The starting design is a minibinder of 89 residues that lies against its target, the AbiEi antitoxin C-terminal domain-containing protein from Actinomycetes, mainly through its second and fourth helices.

Target: MAVVTKLERLREFALDQHGFVTSAQAADEGVSHAELSTMVSRDRLERPVRGVYRVPQVAETEYDEYQLAVLWTGVPEAHLSHDTALAAWEVSDINPSRIHLTVARHRRLRRAGGERYVVHYDDLDSDRVTWWQGIPIADVTAAIGQCIASGVPSYLIRQALDRAGRTSRLLVPDRERLTQELEVRDGGA

Starting binder: MLTPEEKKELLEILLPKAQEKFGVSDNFVYWMRQYFGGPGDPTEEIFEEQLEILDELEEVVNKGGDLEDLREVFRKTRKLFRKYLKSQQ

Predicted starting complex, target first:
Amino acid sequence: MAVVTKLERLREFALDQHGFVTSAQAADEGVSHAELSTMVSRDRLERPVRGVYRVPQVAETEYDEYQLAVLWTGVPEAHLSHDTALAAWEVSDINPSRIHLTVARHRRLRRAGGERYVVHYDDLDSDRVTWWQGIPIADVTAAIGQCIASGVPSYLIRQALDRAGRTSRLLVPDRERLTQELEVRDGGA
Amino acid sequence: MLTPEEKKELLEILLPKAQEKFGVSDNFVYWMRQYFGGPGDPTEEIFEEQLEILDELEEVVNKGGDLEDLREVFRKTRKLFRKYLKSQQ
């Protein structure tokens, strides 16, 4: 087997993350910050944000901005959530202008470059985080619950409950529970 | 052959041992856990490959592998996870 260079390891990693790799992921592969800096100075990598690198040879897709948003947080449990997750799953006509992310409740993100993001601080059971286009995302059940709690308009949530139920993306007990949660929220209005 | 619950239990035994032995980050442990914990039911082929990777992890942790061996297990896990995601499309 031929010796795999550090750059080749990063490229293979990046193919599964829409062309991106983080400093933490590189470090786990034995690639130092100094080596990453050198690769950037030699135009082998790009650095769109602090701690996140991109392999320019990987073709861009419409999903790149979502992957970058998750990696921008710098925390491993980060996932697409709320309005963004409902839109991604195509269960609602919701059309968020910013990308919604959730990180653990104890986090305090103080990073530049998040103007296009909405960061939520809440713990989500890891069993409720799934994958969309290879990007961590709240599943349909969790996304609907998140949107109820965050105040998304009721008609968009009812669309999600109906469409997810009809397409078997939502178990009947979960649909019933979420419908009741929405009614409780709305009854206080 | 292990059940899905037994697979998860073995992983949770091995990851702390790997971290203690090799000093890998909490990030490494978290992503190993996430890559094995894909939602839904994997195909029989994917599940069998997950078990093979667990055997390799156990060998590395318990039988004298080094950090590069552990990194190779991580890379295999990640590659299998991407195969799993493609099988769901």

Helix 2 touches the target's Asp28, Pro76, Glu77 and Trp131. Helix 4 presents arginines to the target's Asp16 and Glu29, and hydrophobic side chains to its Phe13 and Trp131. All structures and binding changes here are computed, and none has been confirmed by measurement. Each candidate is built on the reference, meaning the best design so far, and compared with it. Target residues are labelled as such; all others belong to the binder.

The first candidate, containing Asn27Tyr and Gly40Lys, is predicted to bind more tightly. Asn27, on helix 2, only grazes the target, whereas the tyrosine ring spreads over the target's Thr22, Ala24, Gln25 and Gly74 to Pro76. Lys40, in a loop, just reaches the target's Asp127. The added packing looks the likelier cause, but the substitutions arrive together. Both enter the reference.

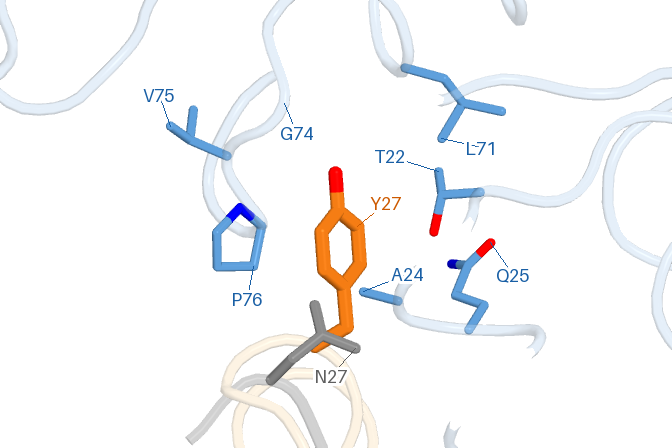
Asn27Tyr beside the target's Thr22, Ala24, Gln25 and Gly74 to Pro76, with the old side chain gray, the new one orange and target residues blue. These views use one predicted model apiece and draw its polar contacts as dashes; only those that persist from model to model count as bonds in the text.

In terms of predicted binding, Gln34Lys with Phe81Arg is a large improvement. On helix 2, Lys34 turns a glancing contact into packing against the target's Val129 and Trp131, plus a hydrogen bond to the Val129 backbone. On helix 4, Arg81 keeps the phenylalanine's contact with target Trp131 and adds a hydrogen bond to the backbone of target Gly134. Both side chains suit this surface, with long stems that can lie against a ring and tips that can donate to backbone carbonyls. This pair is carried forward too.

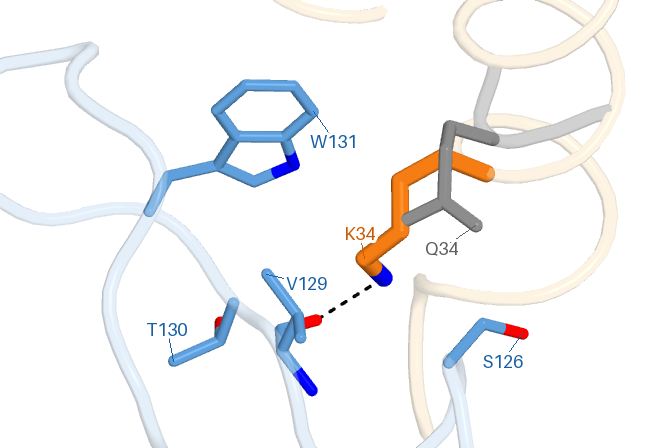
Gln34Lys with the target's Ser126, Val129, Thr130 and Trp131.

The computed outcome for Tyr27Gly is a wash. Glycine gives up the ring's packing and a hydrogen bond to the backbone of target Val75, leaving only a brush with target Pro76. Meanwhile, Phe28 settles against target Asp28 and Arg78 gains a salt bridge to target Glu29, which may compensate. The tyrosine stays, but it is less essential than it looks.

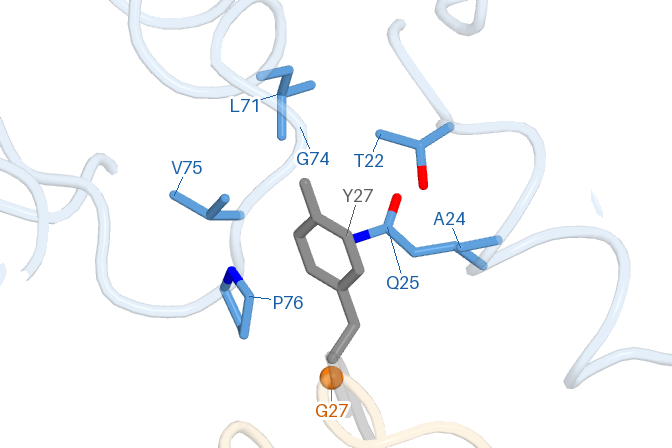
Tyr27Gly with the target's Thr22, Ala24, Gln25 and Gly74 to Pro76.

If I had to sum up the prediction for Tyr27Gln with Tyr30Lys, it'd be much worse. Both helix 2 rings are gone, and the model cannot place the binder reliably, so there are no new contacts to read. Since Tyr27 can be removed alone, I suspect the loss of Tyr30's packing on the target's Pro76 and Glu77, though glutamine or the combination could be responsible.

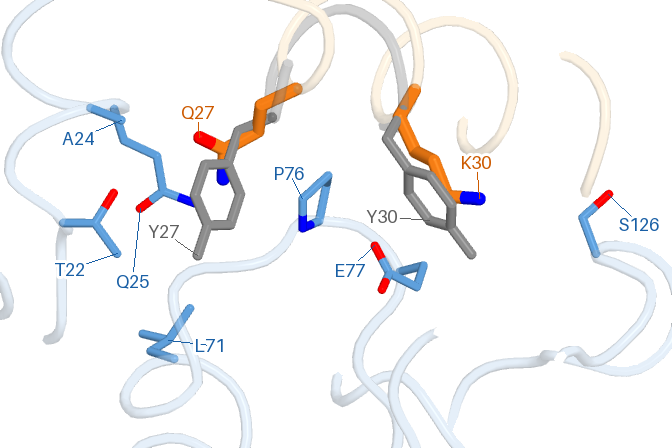
Tyr27Gln and Tyr30Lys with target residues including Ala24, Gln25, Pro76 and Glu77.

The sequence containing Lys8Pro and Glu68Asp is expected to bind about as tightly as the reference. Position 8, on helix 1, has no lasting target contact either way. On helix 4, the shorter Asp68 loses the salt bridge to target Arg9, but Arg71 also stops sitting near that like charge, so the effects may cancel. Neither substitution is kept.

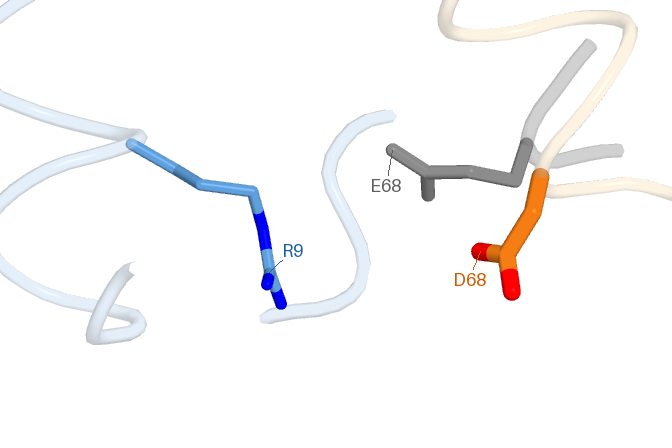
Glu68Asp with the target's Arg9.

For modelled binding, Val24Ile with Tyr27Asn is a big step backward. Asn27 trades the ring's packing for a hydrogen bond to target Asp28. In the loop before helix 2, Ile24 loses valine's light touch on that aspartate, and Ser25 loses its backbone hydrogen bond to it. Given that glycine is tolerated at 27, a disturbed loop seems a better explanation than the missing ring alone.

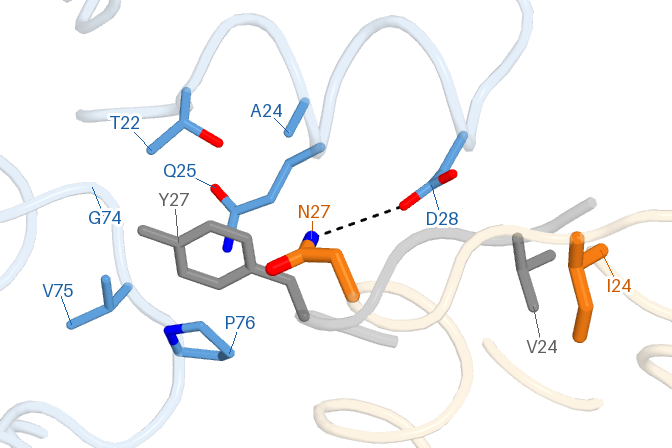
Tyr27Asn and Val24Ile with target residues including Ala24, Gln25, Asp28 and Pro76.

Against the reference, the predicted outcome for Ser25Ala with Arg71His is a heavy loss. In the reference, these residues hold target Asp28 from the loop and from helix 4: Ser25 hydrogen-bonds to it, while Arg71 bonds to its backbone and rests on target Glu29. Alanine lacks the hydroxyl and histidine the reach. No trustworthy binding pose emerges, and I can't divide the blame.

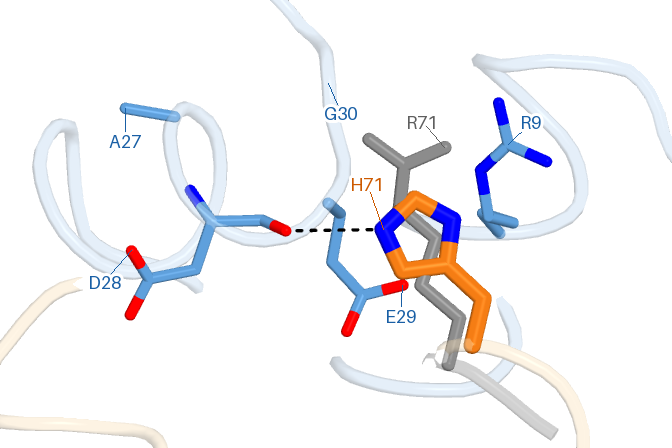
Arg71His with the target's Arg9 and Ala27 to Gly30.

In a word, the prediction for Val24Ser is worse. Serine loses the faint contact with target Asp28, while Tyr27 slips off target Gly74 and Arg82 loses a salt bridge to target Glu12. Valine may help shape the loop, which would also fit the isoleucine candidate.

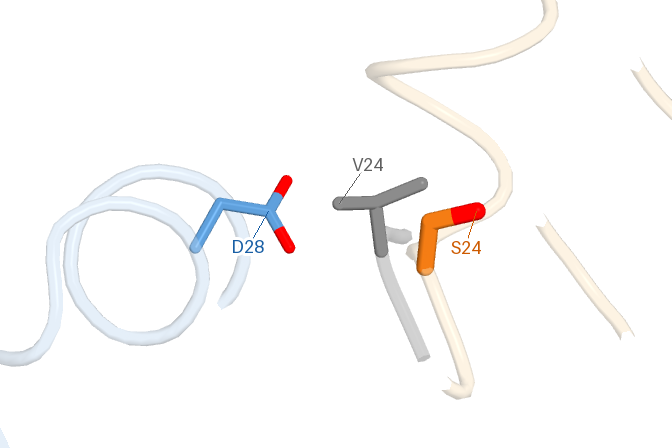
Val24Ser with the target's Asp28.

The candidate containing Tyr35Val is predicted to bind far more tightly. By this stage Tyr35, on helix 2, has no persistent target contact, and valine merely skims target Trp131. Elsewhere, Val24 now packs against target Asp28, and Arg78 gains the salt bridge to target Glu29 as Arg82 loses its own to target Glu12. Shedding bulk may let the binder seat better, but the contacts don't explain so large a gain. This becomes the reference.

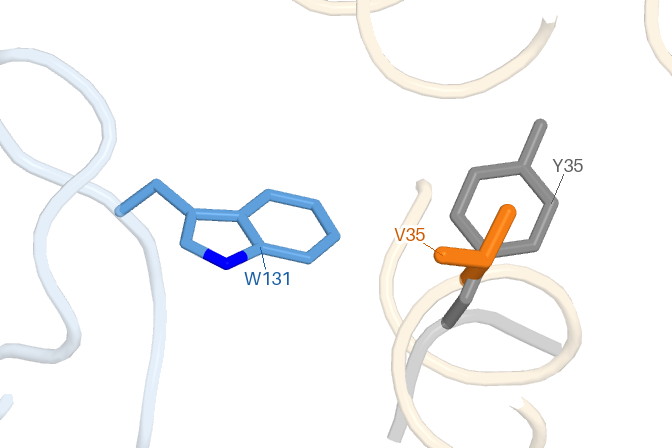
Tyr35Val with the target's Trp131.

In computed binding, Glu68Val with Phe74Met is a step backward. Neither residue at 68 holds on to the target here. Phe74, on helix 4, packs against target Phe13, which methionine only brushes, and Trp31 loses its packing on the target's Phe13 and Asp16. A rigid ring probably supports this aromatic cluster better than a flexible chain.

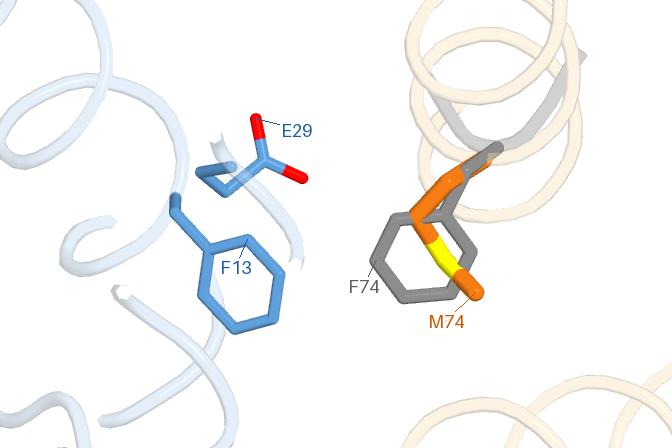
Phe74Met with the target's Phe13 and Glu29.

The modelled outcome for Glu68His with Arg75Met is a large loss. Position 68 again stays clear of the target. Arg75, on helix 4, lies against target Glu12, whereas methionine makes no stable contact, and Trp31 again leaves the target's Phe13 and Asp16. Removing a positive charge beside an acidic patch is a plausible cause, though it isn't isolated.

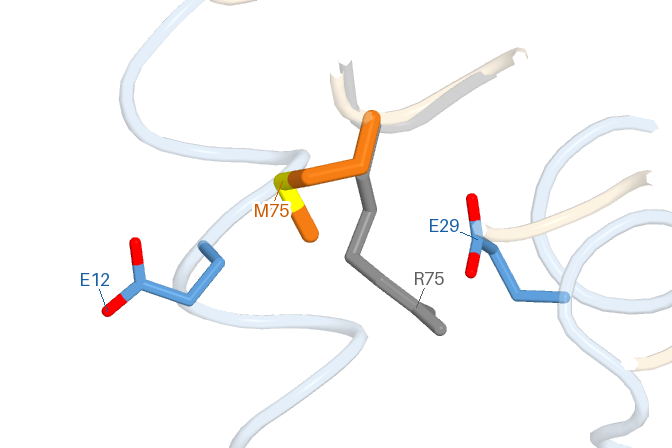
Arg75Met with the target's Glu12 and Glu29.

I'd sum up the prediction for Phe74Tyr with Arg78Glu as much worse. Tyr74 still packs against target Phe13. One turn along helix 4, however, Glu78 gives up arginine's salt bridges to the target's Asp16 and Glu29 and puts a negative charge beside that aspartate. Repulsion is the natural suspect.

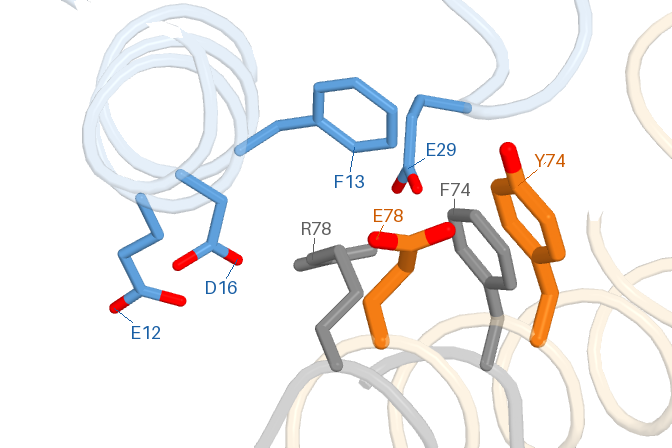
Arg78Glu and Phe74Tyr with the target's Glu12, Phe13, Asp16 and Glu29.

The sequence containing Arg81Leu is expected to bind far more loosely. Leucine still touches target Trp131, but loses both the packing and the backbone hydrogen bond at target Gly134. This lone substitution suggests that hydrophobic contact is not enough here, and that arginine's reach and polar tip matter.

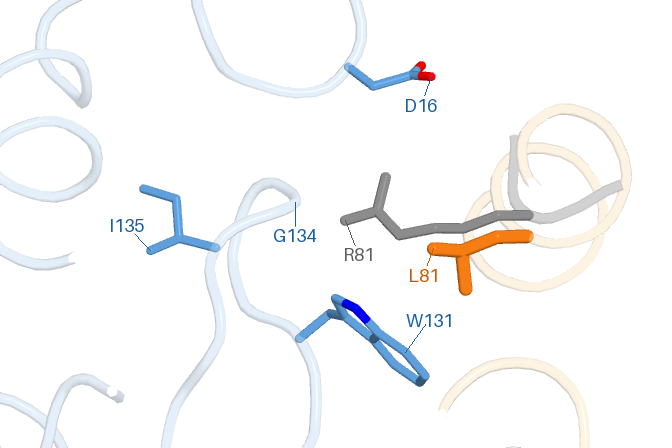
Arg81Leu with the target's Asp16, Trp131, Gly134 and Ile135.

In terms of predicted binding, Arg75Glu with Arg82Gln is a major step backward. Neither new helix 4 residue keeps a target contact, so the packing on target Glu12 and the salt bridge to target Asp16 both disappear. Trp31 also loses its hydrogen bond to target Gln17. Again, this acidic face seems to want positive partners.

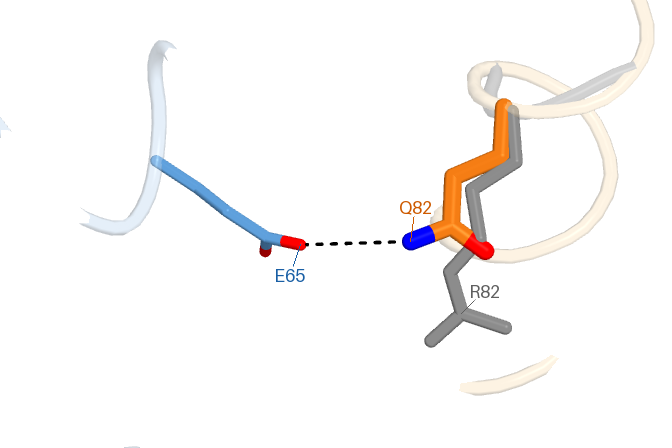
Arg82Gln with the target's Glu65, the old binder being laid onto the new pose.

The computed outcome for Arg71Thr with Leu85Trp is a large loss. Thr71 retains the contacts with the target's Asp28 and Glu29, and Trp85, near the end of helix 4, extends leucine's packing on target Trp131 to target Trp132. Yet Val24, Tyr27 and Trp31 all lose some packing. The binder may be shifting, as the local contacts don't explain the result.

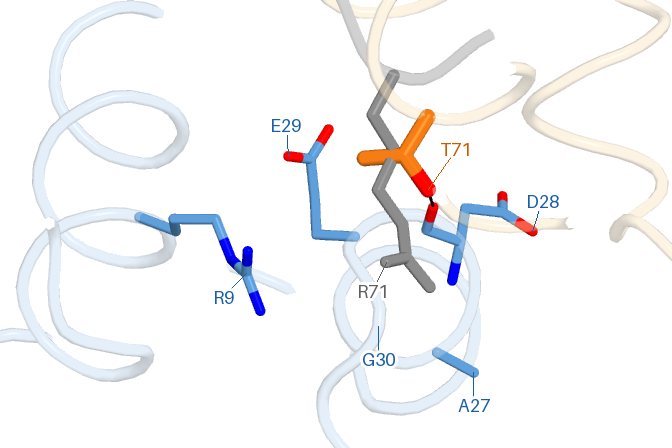
Arg71Thr with the target's Arg9 and Ala27 to Gly30.

The best design overall carries Asn27Tyr, Gln34Lys, Tyr35Val, Gly40Lys and Phe81Arg. It has a confidently modelled interface and is predicted to bind far better than the start.

Final binder: MLTPEEKKELLEILLPKAQEKFGVSDYFVYWMRKVFGGPKDPTEEIFEEQLEILDELEEVVNKGGDLEDLREVFRKTRKLRRKYLKSQQ

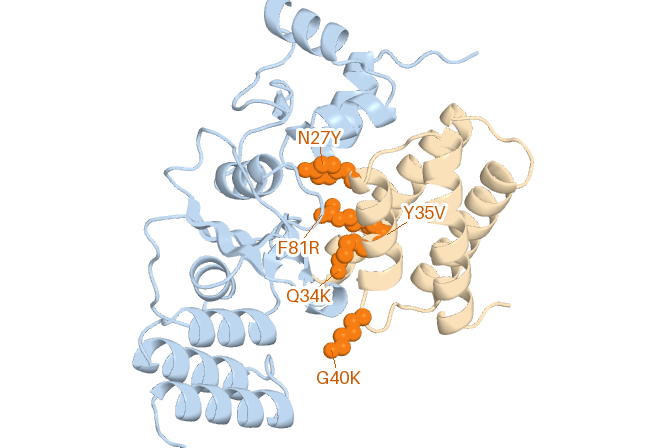
The whole final complex, with the target pale blue, the binder pale orange and side chains that differ from the start as orange spheres.

The predictions favor long, positively charged side chains around the target's Trp131: Lys34 and especially Arg81, which pack on the ring while hydrogen-bonding to nearby backbone, with a small valine at 35. They also favor arginines at 75, 78 and 82 facing the target's Glu12, Asp16 and Glu29, and the rings of Trp31 and Phe74 against its Phe13. Val24, Ser25 and Arg71 appear worth keeping around target Asp28, as does Tyr30 on the target's Pro76 and Glu77, while Tyr27 can give way to glycine. Many of these preferences rest on paired substitutions, so treat them as provisional. The models argue against acidic or neutral replacements for the helix 4 arginines, a purely hydrophobic residue at 81, and changes to the loop before helix 2.